# Side-chain swaps in a nanobody directed at YajC

The target was YajC, a preprotein translocase subunit from Flavobacteriaceae, represented by a sequence that may cover only one domain.

Target sequence: MGEIIAEIFVKWILGGIWVGLNMIYDWIKGLIFGIPKNQVERKRIEKKWLYKKVSPKAKLKIGIETGTIGTVMEIIDSKTAFVEFYDQKGEFIEIGGELAFKVELKNIKLKK

Starting nanobody (VHH): QVQLQESGGGLVQPGGSLRLSCSASGSTSGIYIMGWYRQALGKQRELVANISIGGRTRYIDSVKGRFTISRDNAKNMVYLQMNSLKPEDTAVYFCNALVLSSSPSGGLAGYWGQGTQVTVSS

Predicted complex (target, then binder):
């Protein structure tokens, strides 16, 4: 009688601990995947744009126009990036000593 | 204001390894990103990898898992460890520094080294 009750009690406690550990594990996974929205948005923007070829939707500067190809070098924030642009000879465009230009993402489009 | 000197290039067989080094001197306090670019004969110069002052690294897809960029801020050095080298990695490798400027445009000034040749051939 007491041995059977003790055995049932141990199984219930261990089962409860296992369920509790799984609930904590799932809660921790929720916290990890629940990373603040701005961090998730940043990773999505980086996946879309970072190191991708781009071109301006309209003239940005003299020499940097709709036909100009660039590469996104860094995402600054949700709206802006640093981009390096190439001339027709394949050399990097430098203007006023700047090599990486701060551009708004809304003003550029992906190229293949 | 920033001078860059590369070293460590050479001739290696496919599957071999090289380590490139870049020394930065001059007004180095404003360096925001350092990186390695390469230019193969008849091709456009391309980014290979870069590293921010905070240590965040980025790689183009073709070198991920084979190349490792690292930085020693105390020595103003940047390194590129190149493993499992392939013939298509043959290029002149250039060190680059992107430097914060006071310009209203908010862009980064660029400085280049002279380049070091890497040749992967049997």
């Amino acid at each position: 009688m007491g041995e059977i009750i003790a055995e049932i009690f141990v199984k219930w406690i261990l089962g409860g601990i296992w369920v509790g550990l799984n609930m904590i594990y799932d809660w921790i996974k929720g916290l990890i995947f629940g990373i603040p929205k701005n961090q998730v948005e940043r990773k999505r923007i980086e996946k879309k744009w970072l190191y991708k070829k781009v071109s301006p939707k309209a003239k940005l500067k003299i020499g940097i126009e709709t036909g100009t190809i660039g590469t996104v070098m860094e995402i600054i924030d949700s709206k802006t990036a640093f981009v390096e642009f190439y001339d027709q000879k394949g050399e990097f465009i430098e203007i006023g000593g700047e090599l990486a230009f701060k551009v708004e993402l809304k003003n550029i489009k992906l190229k293949k | 204001q920033v001078q860059l000197q590369e070293s460590g290039g050479g001739l290696v067989q496919p599957g071999g390894s090289l380590r490139l080094s870049c020394s930065a001197s001059g007004s180095t306090s404003g360096i925001y990103i350092m990186g390695w670019y390469r230019q193969a004969l008849g091709k456009q110069r391309e980014l290979v990898a870069n590293i921010s002052i905070g240590g965040r690294t980025r790689y183009i897809d073709s070198v991920k898992g084979r190349f490792t960029i690292s930085r020693d801020n105390a020595k103003n050095m940047v390194y590129l460890q190149m493993n499992s080298l392939k013939p298509e990695d043959t290029a002149v490798y250039f060190c680059n520094a992107l430097v914060l400027s006071s310009s209203p445009s908010g862009g980064l000034a660029g400085y280049w080294g002279q380049g070091t040749q890497v040749t992967v051939s049997s």

The site lay across several strands and their adjoining loops. It mixed hydrophobic target residues (Tyr51, Met73, Phe82, Phe92, Leu99 and Ala100) with acidic ones (Glu74, Glu84 and Glu98). Residues are numbered sequentially along each chain, without an antibody numbering scheme.

All structures and changes in binding described here were computed, and none was measured. In each round, a script made one or more swaps in the baseline, the best design up to that point.

## 1. Gly107Phe

With Gly107Phe, the modelled complex seemed far more loosely bound. In CDR3, the backbone of Gly107 had hydrogen-bonded to target Glu98, whereas the variant could not be placed reliably on the target. Glycine needs little room and permits unusual backbone angles, and phenylalanine may have taken away either advantage.

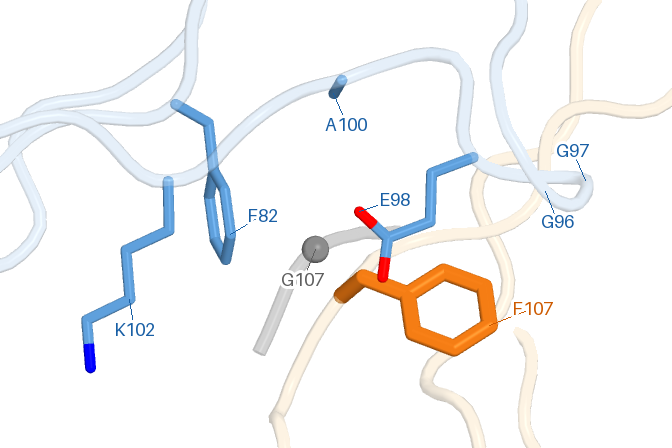
Gly107Phe overlaid on the baseline pose near target Phe82, Glu98 and Ala100, with the old side chain in gray, the new one in orange and target residues in blue. Each close-up shows one of several predicted models, with close polar atoms joined by dashes; some don't hold up in repeat predictions, and the text doesn't count them.

## 2. Leu98Thr

For Leu98Thr, the prediction was a large loss of binding. The binder's Leu98, in CDR3, had rested against target Leu99 and Ala100, and no dependable pose emerged with threonine. The shorter, more polar side chain probably covered this hydrophobic patch poorly.

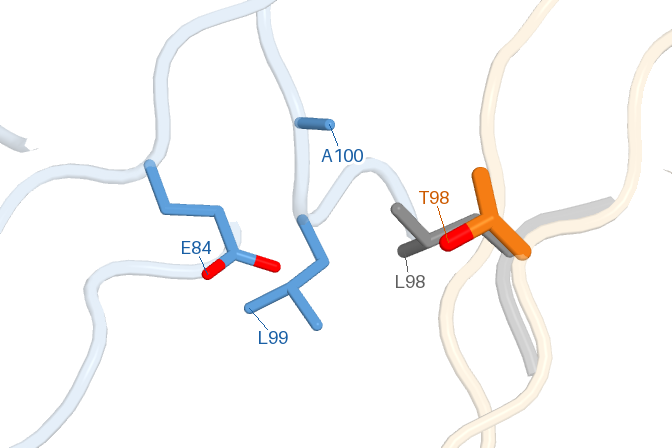
Leu98Thr overlaid on the baseline pose near target Glu84, Leu99 and Ala100.

## 3. Ser52Thr + Ala109Lys

By the model's reckoning, Ser52Thr + Ala109Lys bound more strongly than the baseline, and both swaps were carried forward. In CDR2, Ser52 had lacked a stable partner, while threonine just reached target Glu74. In CDR3, Ala109 had only grazed target Gly97, Glu98 and Leu99, while lysine settled against Gly97.

The neighboring binder residue, Gly110, also gained a backbone-to-backbone hydrogen bond with target Gly97. This suggested a better-seated CDR3, although neither swap was tested alone.

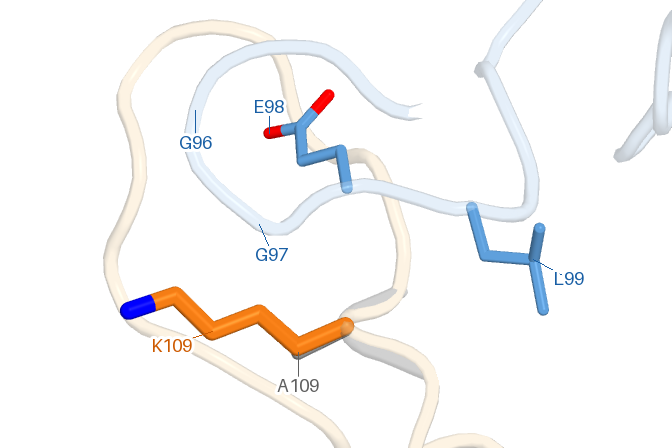
Ala109Lys near target Gly96, Gly97, Glu98 and Leu99, with the earlier binder overlaid on the variant's pose.

## 4. Ser105Glu + Gly110Gln

With Ser105Glu + Gly110Gln, the predicted association was much looser. Ser105 in CDR3 had hydrogen-bonded to target Glu98, and Gly110 to the backbone of target Gly97, but the variant had no trustworthy pose. Glutamate could have been repelled by Glu98, and glutamine could have disturbed the backbone pairing. The two effects could not be separated.

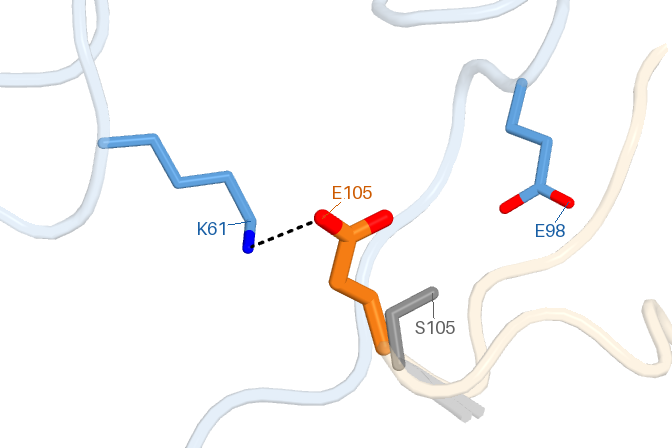
Ser105Glu with target Lys61 and Glu98.

## 5. Ser105Asn + Gly107Arg

The computed effect of Ser105Asn + Gly107Arg was sharply reduced binding. Ser105 had bonded to target Glu98, while Gly107 in this baseline lightly brushed target Phe82, Glu98, Ala100 and Lys102. Asparagine can donate hydrogen bonds and arginine can pair with glutamate, yet the variant's placement was uncertain. Crowding at position 107 would be consistent with round 1, though asparagine may have contributed.

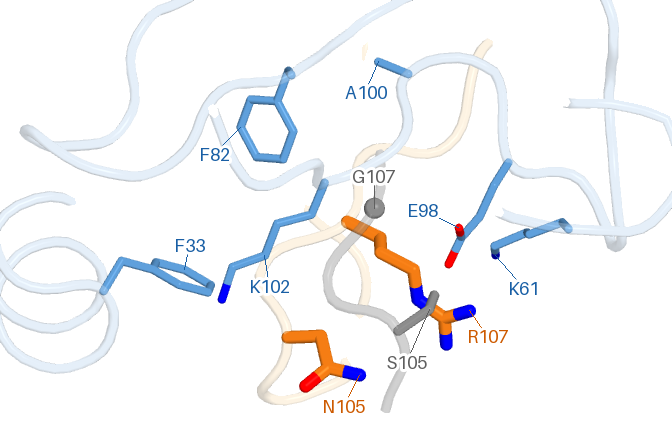
Ser105Asn + Gly107Arg overlaid on the baseline pose near target Phe82, Glu98, Ala100 and Lys102.

## 6. Leu108Asn

The model judged Leu108Asn a far weaker binder than the baseline. Leu108 in CDR3 had set its side chain against target Phe82 and Ala100, and its backbone had hydrogen-bonded to that of target Leu99 and Ala100. Asparagine yielded no reliable pose. Although similar to leucine in size, its polar amide presumably made a poor fit to this nonpolar surface.

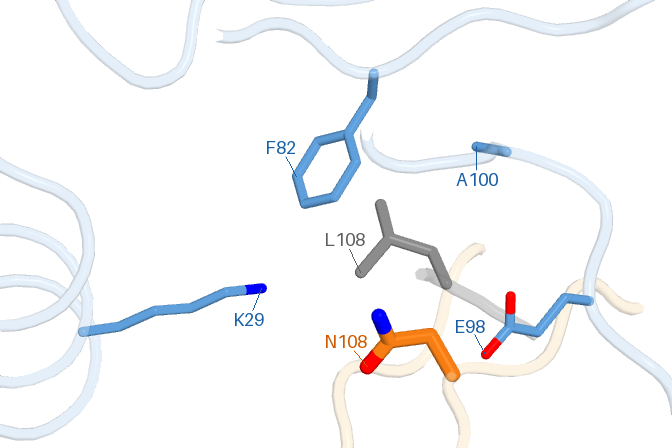
Leu108Asn overlaid on the baseline pose near target Phe82, Glu98 and Ala100.

## 7. Gly107Ile + Gly110Asp

With Gly107Ile + Gly110Asp, the computed complex appeared much less tightly bound. Gly107 had skimmed the surface around target Glu98 and Gly110 had paired with target Gly97, but the variant found no convincing position. Both swaps added bulk and restricted the loop's backbone, so either could have been responsible.

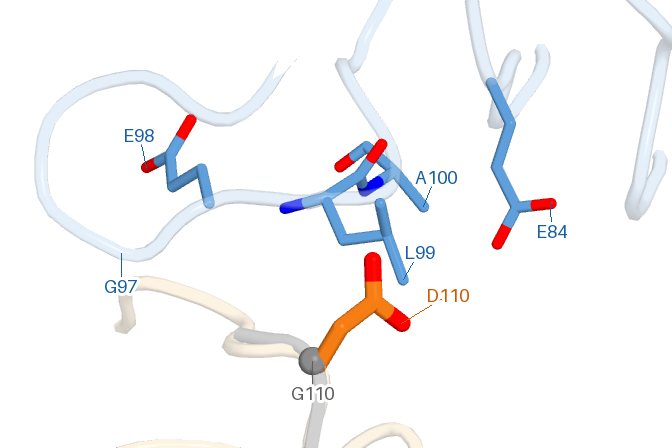
Gly110Asp overlaid on the baseline pose near target Glu84, Gly97, Glu98 and Leu99.

## 8. Gly110Tyr

Gly110Tyr was predicted to reduce binding greatly. The baseline's backbone bond to target Gly97 gave way to an uncertain pose. As this swap stood alone, it implicated position 110 directly, where the pairing may have depended on glycine's small size or flexibility.

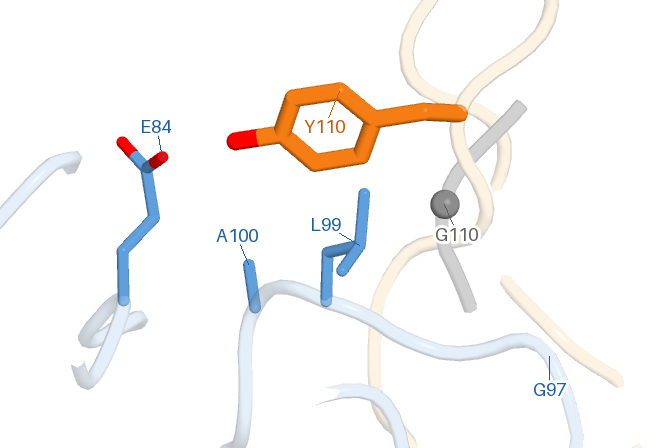
Gly110Tyr with target Glu84, Gly97, Leu99 and Ala100.

## 9. Ile53Leu

In the model's estimate, Ile53Leu bound about as well as the baseline, and it was not retained. Neither side chain at this CDR2 position made consistent contact with the target, which probably explained the tolerance. Binder Lys109 gained a hydrogen bond to the backbone of target Gly96, without evident benefit.

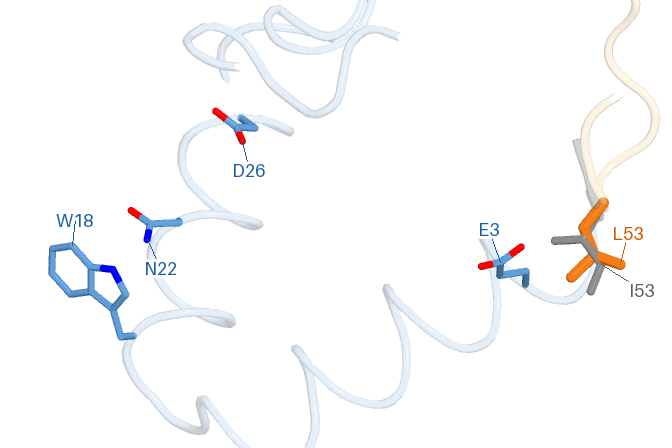
Ile53Leu with target Glu3, Trp18, Asn22 and Asp26.

## 10. Leu98Pro

With Leu98Pro, the modelled complex seemed far looser. The binder's leucine had lain against target Leu99 and Ala100, and the proline variant could not be positioned with confidence. Like threonine, proline lacks leucine's hydrophobic reach. It also removes a backbone hydrogen-bond donor and may have distorted the base of CDR3.

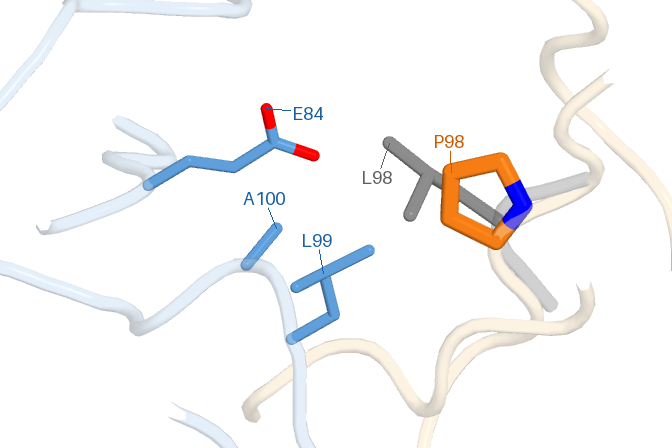
Leu98Pro overlaid on the baseline pose near target Glu84, Leu99 and Ala100.

## 11. Ile53Tyr + Gly110Met

For Ile53Tyr + Gly110Met, the prediction was much weaker binding. Position 53 still had no regular partner. Met110 leaned on target Leu99 in place of glycine's backbone bond to target Gly97, and the binder shifted.

In the shifted pose, binder Gln44 hydrogen-bonded to the backbone of target Lys89, and binder Ser101 bonded to and lay against target Glu98. Framework Tyr37, however, lost its contact with target Met73 and both its packing and its hydrogen bond with target Glu84. Methionine was the likelier cause given round 8, although the tyrosine swap was never isolated.

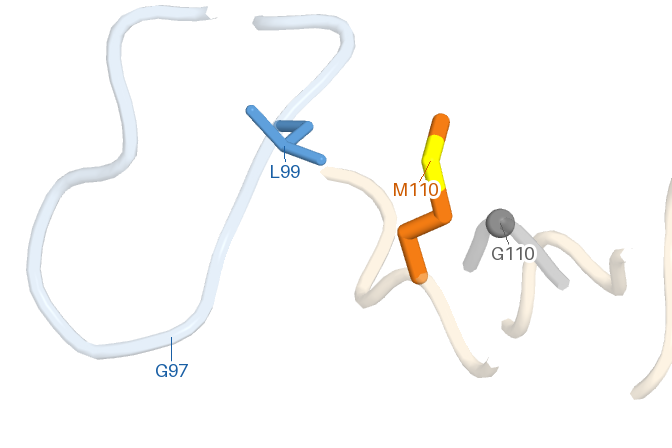
Gly110Met with target Gly97 and Leu99.

## 12. Gly106Leu + Leu108Phe

The model rated Gly106Leu + Leu108Phe a far weaker binder than the baseline. Gly106 in CDR3 had made only glancing contact with target Phe82, Glu98 and Lys102, while Leu108 had fitted against target Phe82 and Ala100 and paired with the target strand. No credible pose remained. Both replacements were hydrophobic but larger, so either may have overfilled the available space.

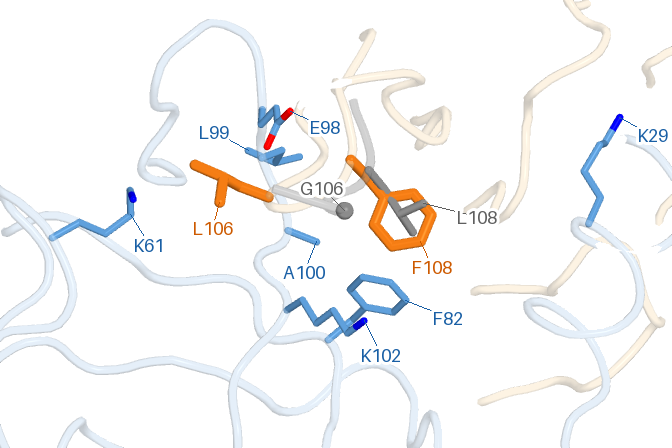
Gly106Leu + Leu108Phe with target Phe82, Glu98, Leu99, Ala100 and Lys102.

## 13. Asn96Asp + Leu98Glu

With Asn96Asp + Leu98Glu, the predicted complex was much more loosely held. Binder Asn96, at the base of CDR3, had sat at the edge of target Glu84 and Leu99, and binder Leu98 had covered target Leu99 and Ala100. The variant's pose was unresolved. Added negative charge near Glu84 and the loss of leucine's hydrophobic contact were both plausible causes.

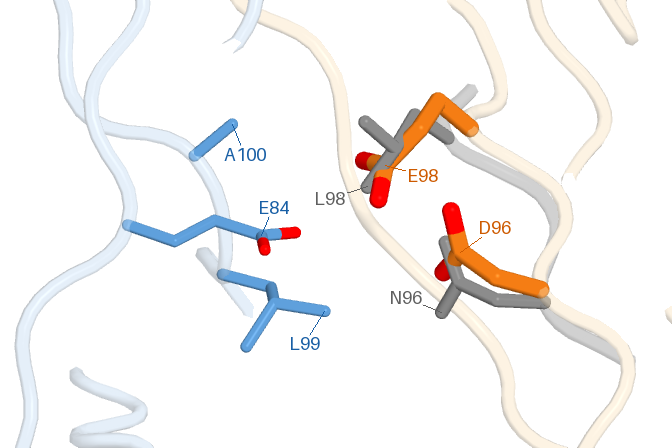
Asn96Asp + Leu98Glu overlaid on the baseline pose near target Glu84, Leu99 and Ala100.

## 14. Gly110Arg

The computed result for Gly110Arg was a steep fall in binding. Where glycine had paired with the backbone of target Gly97, arginine left the binder without a well-defined pose. Variants with neutral, acidic and basic residues here had all fared poorly, pointing to size or backbone geometry more than charge.

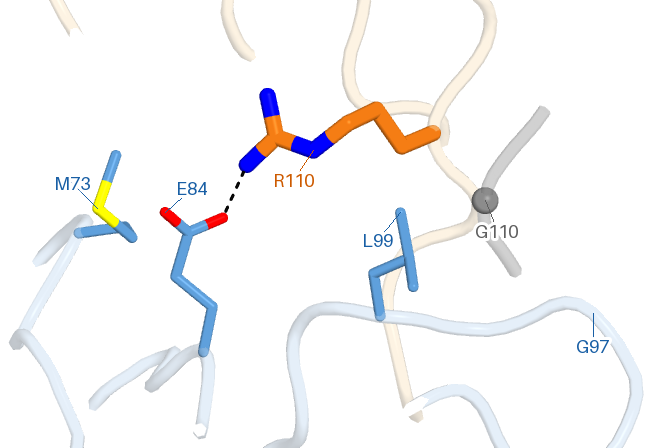
Gly110Arg with target Met73, Glu84, Gly97 and Leu99.

## 15. Arg58Tyr

By the model's reckoning, Arg58Tyr was a stronger binder, and it became the baseline. Arg58 in CDR2 had formed a salt bridge with target Glu46 and lain against target Leu50 and Tyr51. Tyrosine kept only the Tyr51 contact.

Elsewhere, binder Tyr32 gained packing and a hydrogen bond with target Glu74. Binder Arg56 came to rest on target Leu50 and no longer lay near the like-charged target Arg42. These changes apparently outweighed the lost salt bridge, along with the lost contacts of binder Tyr37 with target Met73 and binder Gln44 with target Tyr86. The aromatic ring may have suited Tyr51 while letting its neighbors settle.

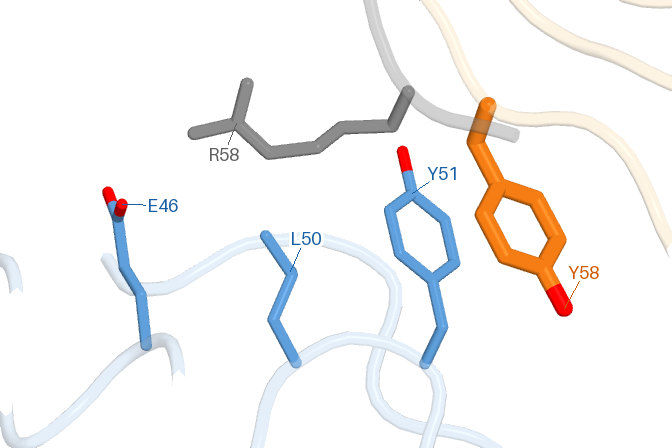
Arg58Tyr with target Glu46, Leu50 and Tyr51.

## 16. Tyr58Asp + Asn96Asp

With Tyr58Asp + Asn96Asp, the modelled complex seemed far more loosely bound. Asp58 still touched target Tyr51, but binder Arg56 lost its packing against target Leu50 and Tyr51 and its hydrogen bond to the backbone of target Met73. Binder Asn96 had only grazed target Leu99, whereas aspartate placed a negative charge near target Glu84. Repulsion there and a loosened CDR2 could each have contributed.

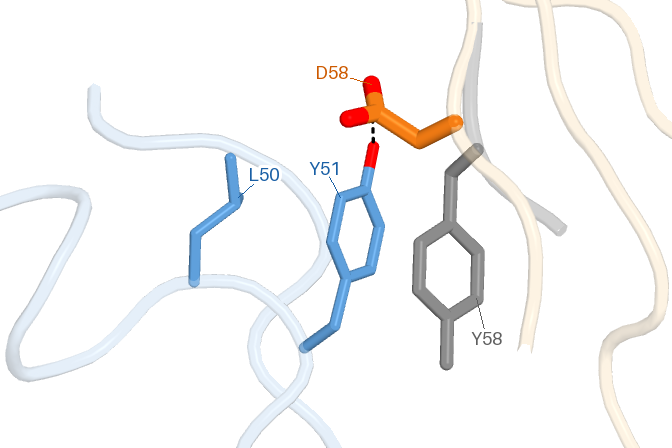
Tyr58Asp with target Leu50 and Tyr51.

## The resulting design and what the predictions favored

The best design overall carried Ser52Thr + Ala109Lys + Arg58Tyr. It was predicted to bind far better than the starting nanobody, through a confidently modelled interface.

Final sequence: QVQLQESGGGLVQPGGSLRLSCSASGSTSGIYIMGWYRQALGKQRELVANITIGGRTYYIDSVKGRFTISRDNAKNMVYLQMNSLKPEDTAVYFCNALVLSSSPSGGLKGYWGQGTQVTVSS

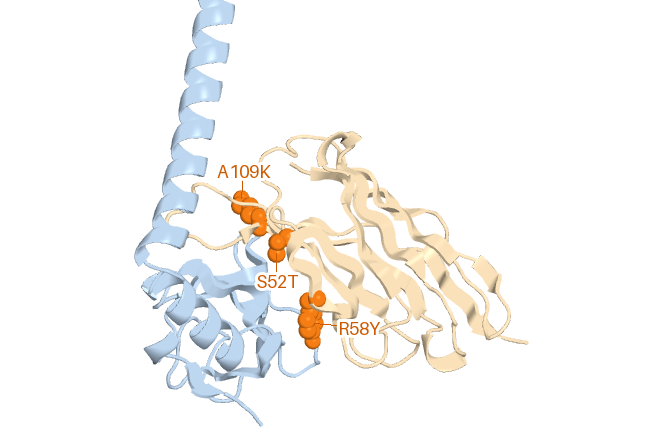
The whole final complex, with the target in pale blue, the binder in pale orange and side chains that differ from the start as orange spheres.

The predictions favored a CDR3 lying closely along target Gly97 to Ala100. This called for leucine at binder positions 98 and 108, covering target Leu99, Ala100 and Phe82, and glycine at binder positions 107 and 110, whose backbones bonded to the target. Binder Ser103 and Ser105 offered small hydroxyl groups to target Glu98, though their individual importance was not established. Lys109 was favored together with Thr52.

Outside CDR3, the predictions preferred tyrosine at binder position 58 against target Tyr51, with binder Arg56 and Tyr32 engaging target Glu74. Several framework residues completed the interface but were never varied. Tyr37 bonded to target Glu84 and, with Arg45 and Trp112, packed around target Phe92, while Leu47 covered target Tyr51 and Met73.

The changes most clearly disfavored were replacing Gly107 or Gly110 with bulky residues, shortening binder Leu98, and making Leu108 polar. Acidic residues near target Glu84 or Glu98 and extra bulk at binder positions 106 and 108 also appeared unfavorable, although that evidence came only from combined swaps.